# A helical minibinder on the charged face of a DUF222 protein

The surface this binder covers is a set of helices rich in acidic residues and arginines, bordered by loops that offer leucine, valine and proline. It belongs to a DUF222 domain-containing protein from Nonomuraea. All structures and binding effects described here are computed predictions, not measurements.

Target sequence: MTQDGDAGVPGSLAKVLADVAAERAAQDARWGTQVLPDGTGGDRAVAESGVARHATDTAAREGALTWRHVLAEEVLEAFAETEPGRLRAELVQVAAVAVKWAQALDRRPSGRPGSTTGVPP

Starting binder, 78 residues: DDYFYQFLSPEERREYERRSLRAQIRQTIYEIEDYAEYLISSKESGSMSPQWARFFRERYRKALRRLVRLVRRYEAVQ

A model of the two together, with the target as the first chain:
Amino acid sequence: MTQDGDAGVPGSLAKVLADVAAERAAQDARWGTQVLPDGTGGDRAVAESGVARHATDTAAREGALTWRHVLAEEVLEAFAETEPGRLRAELVQVAAVAVKWAQALDRRPSGRPGSTTGVPP
Amino acid sequence: DDYFYQFLSPEERREYERRSLRAQIRQTIYEIEDYAEYLISSKESGSMSPQWARFFRERYRKALRRLVRLVRRYEAVQ
């Protein structure tokens, strides 16, 4: 069971990725291929990413880091990026943080919030 | 936010970009110095777990890589 890489193991990477793939399939069935501009870049987006990075660092130093801090920073870093290769890499990081957070929720006993005094995400 | 940019002359766009990149470089250097100071002071006091030390060392490395990218972009605008 645990060695199968099976999407049926709660909290596993494979389980969450299977759920994400199912959602992506549903989105395609509903909307098809979409063409949209990125909408990223500009000095305001860069400044906001720096503010988010500072907030995350401060929370980490104070033992108050949350998943919300980590995800918000990654999203805002993506919003500040205009080069397509770098934007793609940032979006992969956004997705990876969201997946890691979902895994943490799946592994958590019901109703107990996570602790920030453990290890970094 | 960048609406005004599209009406700038090529030279005006280059100067706008140079100013923006200089500001980003200054901020990145400040962050690098802050990470280094934090890592040194935390090592001296013994106050940081190995896992958190790895986290902030990666922050430091990432800021260095960002600085290199910004300097390259700044040179390309010249």

The binder meets the target through its second and third helices. Each variant is made from the best design so far and compared with it.

## 1. S20R

Binder S20, on helix 2, hydrogen-bonds to target D43. The variant has lower predicted affinity and is set aside. Arginine packs against D43 and forms a salt bridge, so the contacts alone do not explain the loss. A short, neutral donor may simply fit better.

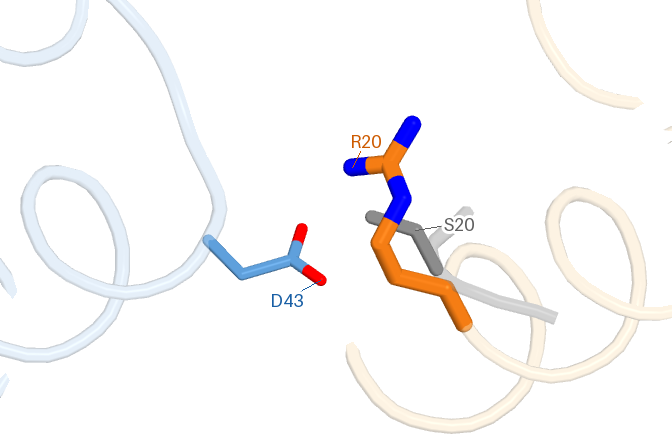
S20R beside target D43, with the old side chain gray, the new one orange and target residues blue. Dashes in these pictures mark polar contacts in a single prediction; the text counts only contacts that most of the models share.

## 2. Q24E/E31W

On helix 2, Q24 rests against target V46 and E31 pairs with target R53. The computed effect is strongly unfavorable. E24 still touches V46, while W31 lies against R53 without offsetting its charge. Added charge beside a valine or added bulk beside R53 could be responsible, but the two are not separated.

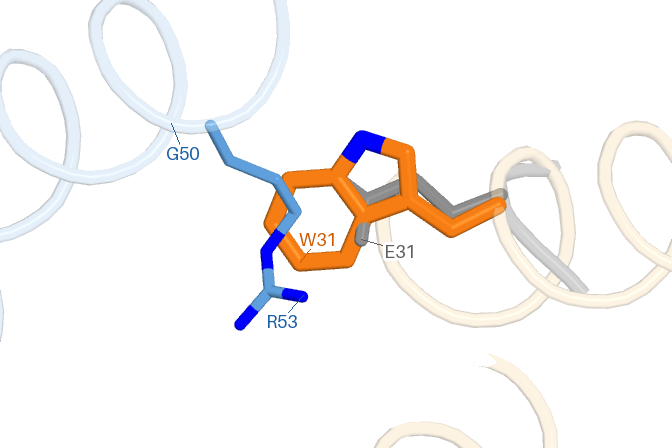
E31W with target G50 and R53.

## 3. D34E/R59D

Binder D34 forms a salt bridge with target R61, and R59, on helix 3, bridges target D57 and E73. The variant is predicted to bind far worse, and no reliable bound arrangement emerges. An aspartate facing acidic residues is a plausible cause, though D34E may contribute.

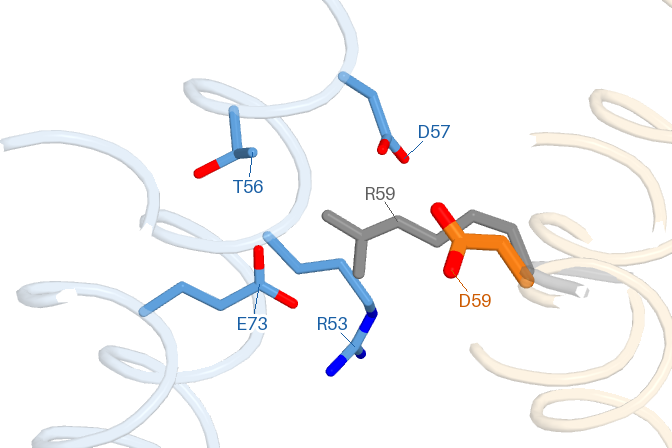
R59D, overlaid on the earlier design's pose, with target R53, T56, D57 and E73.

## 4. D34R/R69N

D34 is the partner of target R61, while binder R69 lies against target R86 despite their like charge. Predicted binding deteriorates sharply. R34 finds no lasting partner and N69 only grazes R86. The binder shifts, losing its hydrogen bonds to target D43. Reversing the charge opposite R61 may drive this, but neither mutation is tested alone.

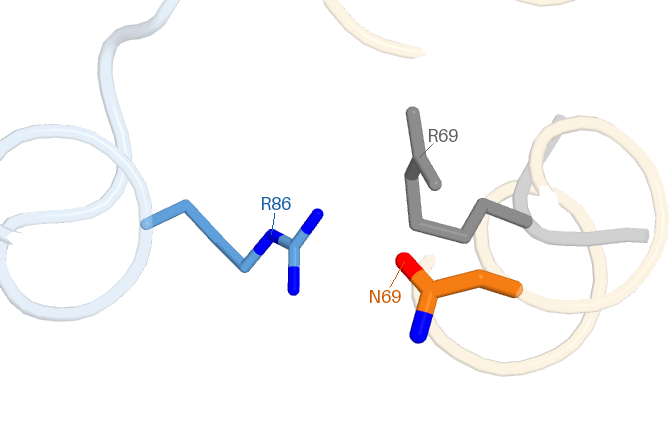
R69N with target R86.

## 5. R59P

This mutation alone replaces the arginine that bridges target D57 and E73. The binder is expected to bind much less tightly, and its placement becomes uncertain. Proline removes the positive charge and also tends to break helices, so both effects may matter.

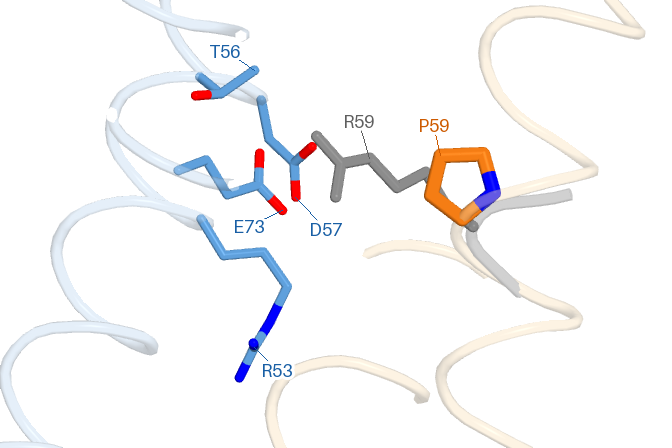
R59P, overlaid on the earlier design's pose, with target R53, T56, D57 and E73.

## 6. R59H

The arginine between target D57 and E73 now becomes histidine. Predicted affinity is far lower, again without a dependable model of the complex. Histidine is easier on a helix than proline, but short and mostly uncharged. The shared result suggests that this acidic site needs arginine's reach and charge.

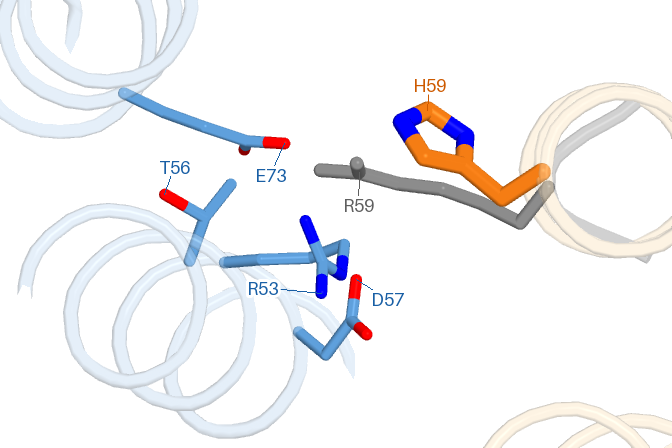
R59H, overlaid on the earlier design's pose, with target R53, T56, D57 and E73.

## 7. R66E

Binder R66, on helix 3, sits close to the like charge of target R53. The prediction is strongly unfavorable, with no well-defined docking, so the starting design remains the best so far. Glutamate might seem the natural partner for R53, and the contacts do not explain the loss. An apparent repulsion is not always a defect.

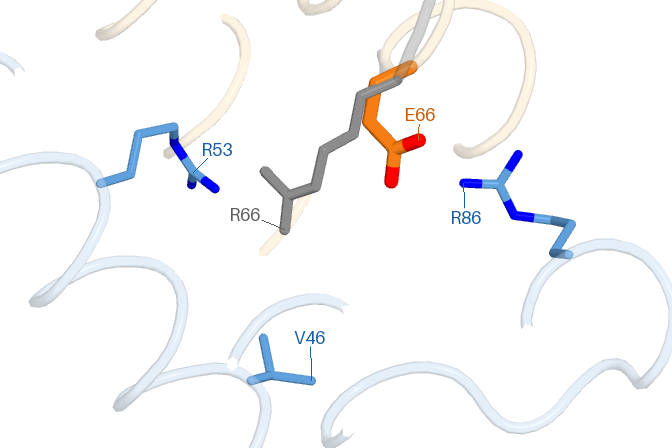
R66E, overlaid on the earlier design's pose, with target V46, R53 and R86.

## 8. F55W/R73D

On helix 3, F55 touches target P120, and binder R73 has no stable contact. The variant is predicted to bind better, and both mutations are carried forward. W55 keeps P120 and extends to target T56, A60 and L65, while D73 forms a salt bridge with target R86. The larger ring probably fills the nonpolar patch more completely, and the aspartate supplies a complementary charge. Their separate shares are unknown.

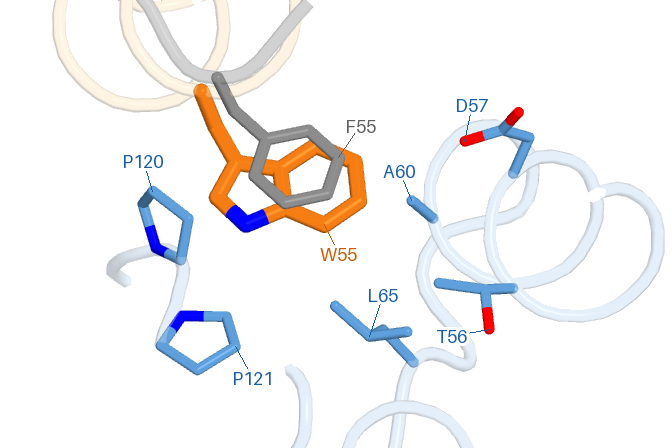
F55W with target T56, D57, A60, L65, P120 and P121.

## 9. E31K

Binder E31 is paired with target R53. Modelled binding stays about the same, and glutamate is retained. Lysine forms a salt bridge with target D57 instead. With partners of both signs in reach, this position seems to accept either charge, so losing the R53 pairing need not be costly.

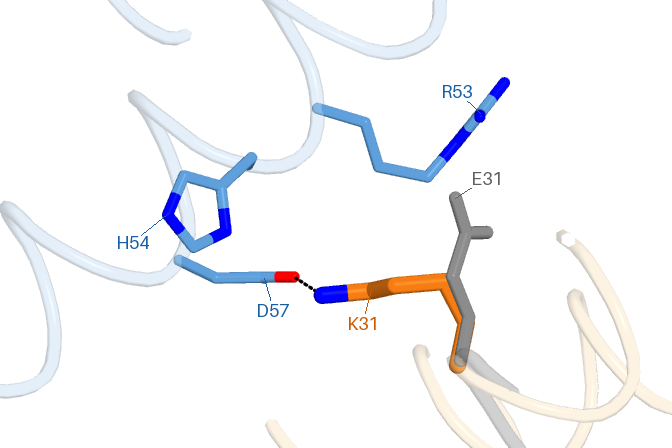
E31K with target R53, H54 and D57.

## 10. Y35R

Y35, on helix 2, packs against target D57 and hydrogen-bonds to it. With arginine, the binder is expected to bind more tightly, and this becomes the best design so far. R35 forms a salt bridge with D57, although it also approaches target R53 and R61. The ion pair apparently outweighs those repulsions, perhaps helped by binder E31 and D34, which pair with the same target arginines.

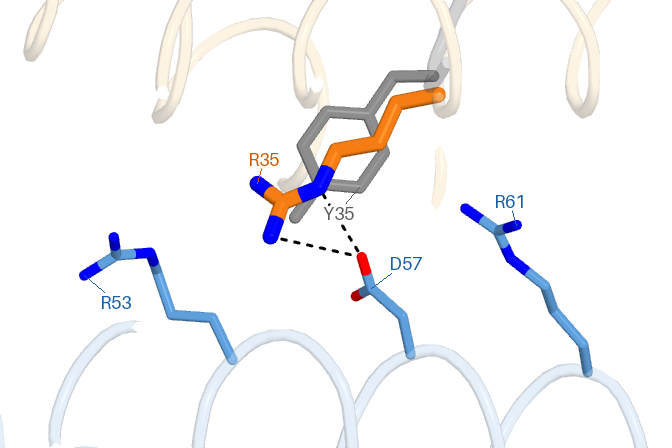
Y35R with target R53, D57 and R61.

## 11. R69I

Binder R69 lies against target R86. Predicted affinity is similar, and the mutation is not kept. Isoleucine preserves the packing and removes the like charge, which suggests that the charge here matters little.

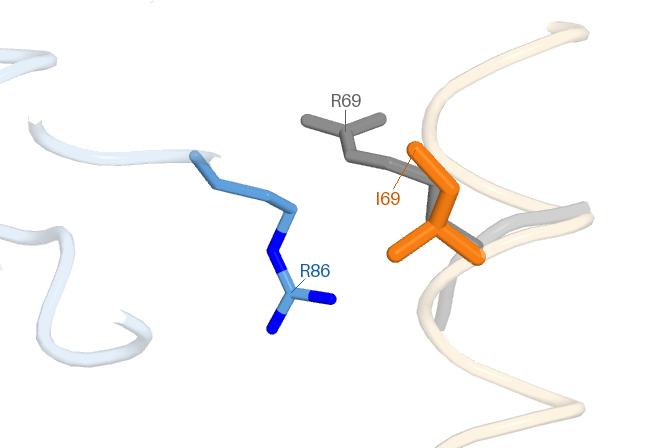
R69I with target R86.

## 12. D1E/W52N

D1, at the binder's N terminus, only brushes target R44, whereas W52 on helix 3 nestles against target L65, V119 and P120. The computed effect is unfavorable, and the variant is dropped. Neither new residue holds a contact. Loss of the tryptophan's broad nonpolar face is the likelier cause, though it is not isolated.

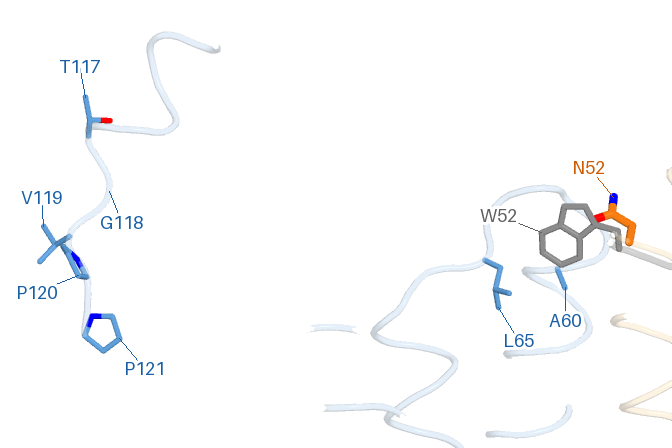
W52N with target A60, L65, T117, G118, V119, P120 and P121.

## 13. F56W

F56, on helix 3, packs against target A60 and R61. The variant is predicted to bind no differently, so phenylalanine stays. Tryptophan keeps these contacts and also reaches target D57. Extra ring surface may offer little against a charged neighbor.

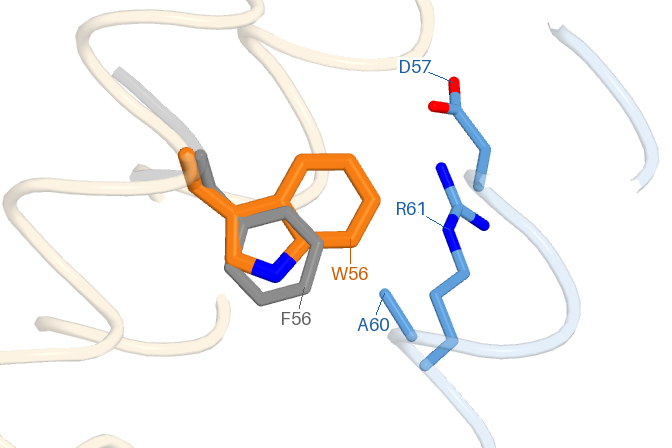
F56W with target D57, A60 and R61.

## 14. E44I/F56W

Replacement of F56, beside target A60 and R61, is combined with a mutation at binder E44, which makes no consistent contact. Predicted binding is essentially unchanged, and neither is adopted. W56 packs as in the previous variant, and I44 does not engage the target, which probably explains why it adds nothing.

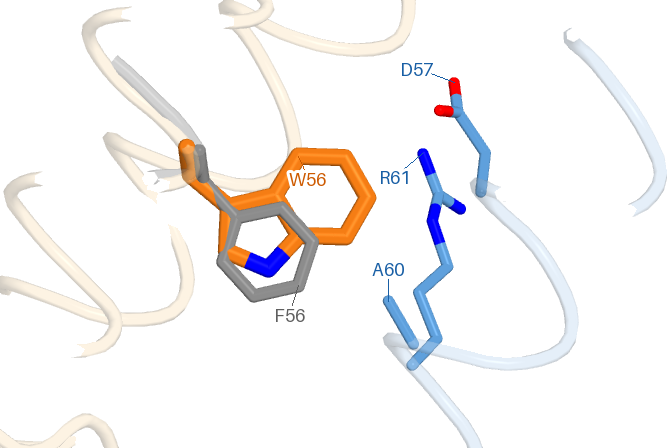
F56W, in the variant with E44I, beside target D57, A60 and R61.

## 15. E11A/Y16H

On helix 2, E11 has no regular target partner, and Y16 hydrogen-bonds to target D43. The variant is expected to bind about as tightly and is not carried forward. A11 remains uninvolved, while H16 preserves the hydrogen bond. Either polar ring appears to serve.

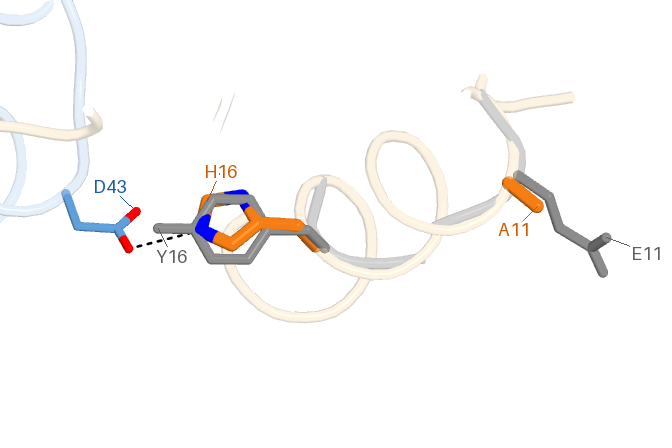
Y16H and E11A, with target D43.

## 16. Y16H/K62R

Y16 hydrogen-bonds to target D43, and K62, on helix 3, bridges target E74 and E77. Predicted affinity is similar, so the best design so far stands. H16 again holds D43, while R62 pairs only with E74. Keeping a positive charge near these glutamates may matter more than the exact pairing.

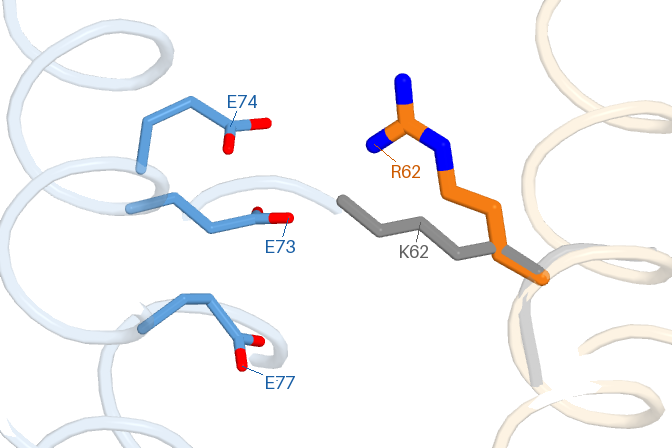
K62R with target E73, E74 and E77.

## The final design

The best design overall is Y35R/F55W/R73D. It is predicted to bind far better than the starting binder, with a confidently modelled interface.

Final sequence: DDYFYQFLSPEERREYERRSLRAQIRQTIYEIEDRAEYLISSKESGSMSPQWARWFRERYRKALRRLVRLVRDYEAVQ

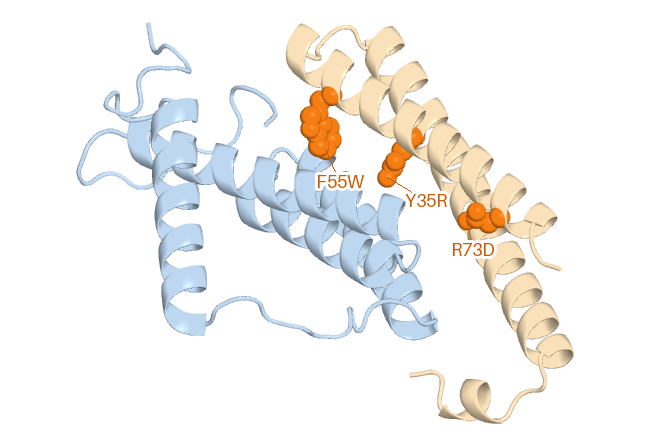
The final complex, with the target pale blue, the binder pale orange and side chains that differ from the start as orange spheres.

## What the target asks of a binder

The predictions favor arginine at binder position 59, between target D57 and E73, and another at 35, also pairing with D57. They favor tryptophans at 52 and 55 over the nonpolar patch around target L65 and P120, and aspartates at 34 and 73 facing target R61 and R86. The evidence for 34, 52, 55 and 73 comes from paired mutations and is less direct.

Around this core, the models favor serine over arginine at 20 and arginine over glutamate at 66. They tolerate tyrosine or histidine at 16, glutamate or lysine at 31, phenylalanine or tryptophan at 56, lysine or arginine at 62, and arginine or isoleucine at 69.

The predictions argue against replacing R59 with a short or uncharged residue, shrinking W52, or combining Q24E with E31W. They also discourage judging a mutation by one charge pair, since on this surface a new salt bridge can accompany weaker predicted binding, and nearby like charges can accompany stronger.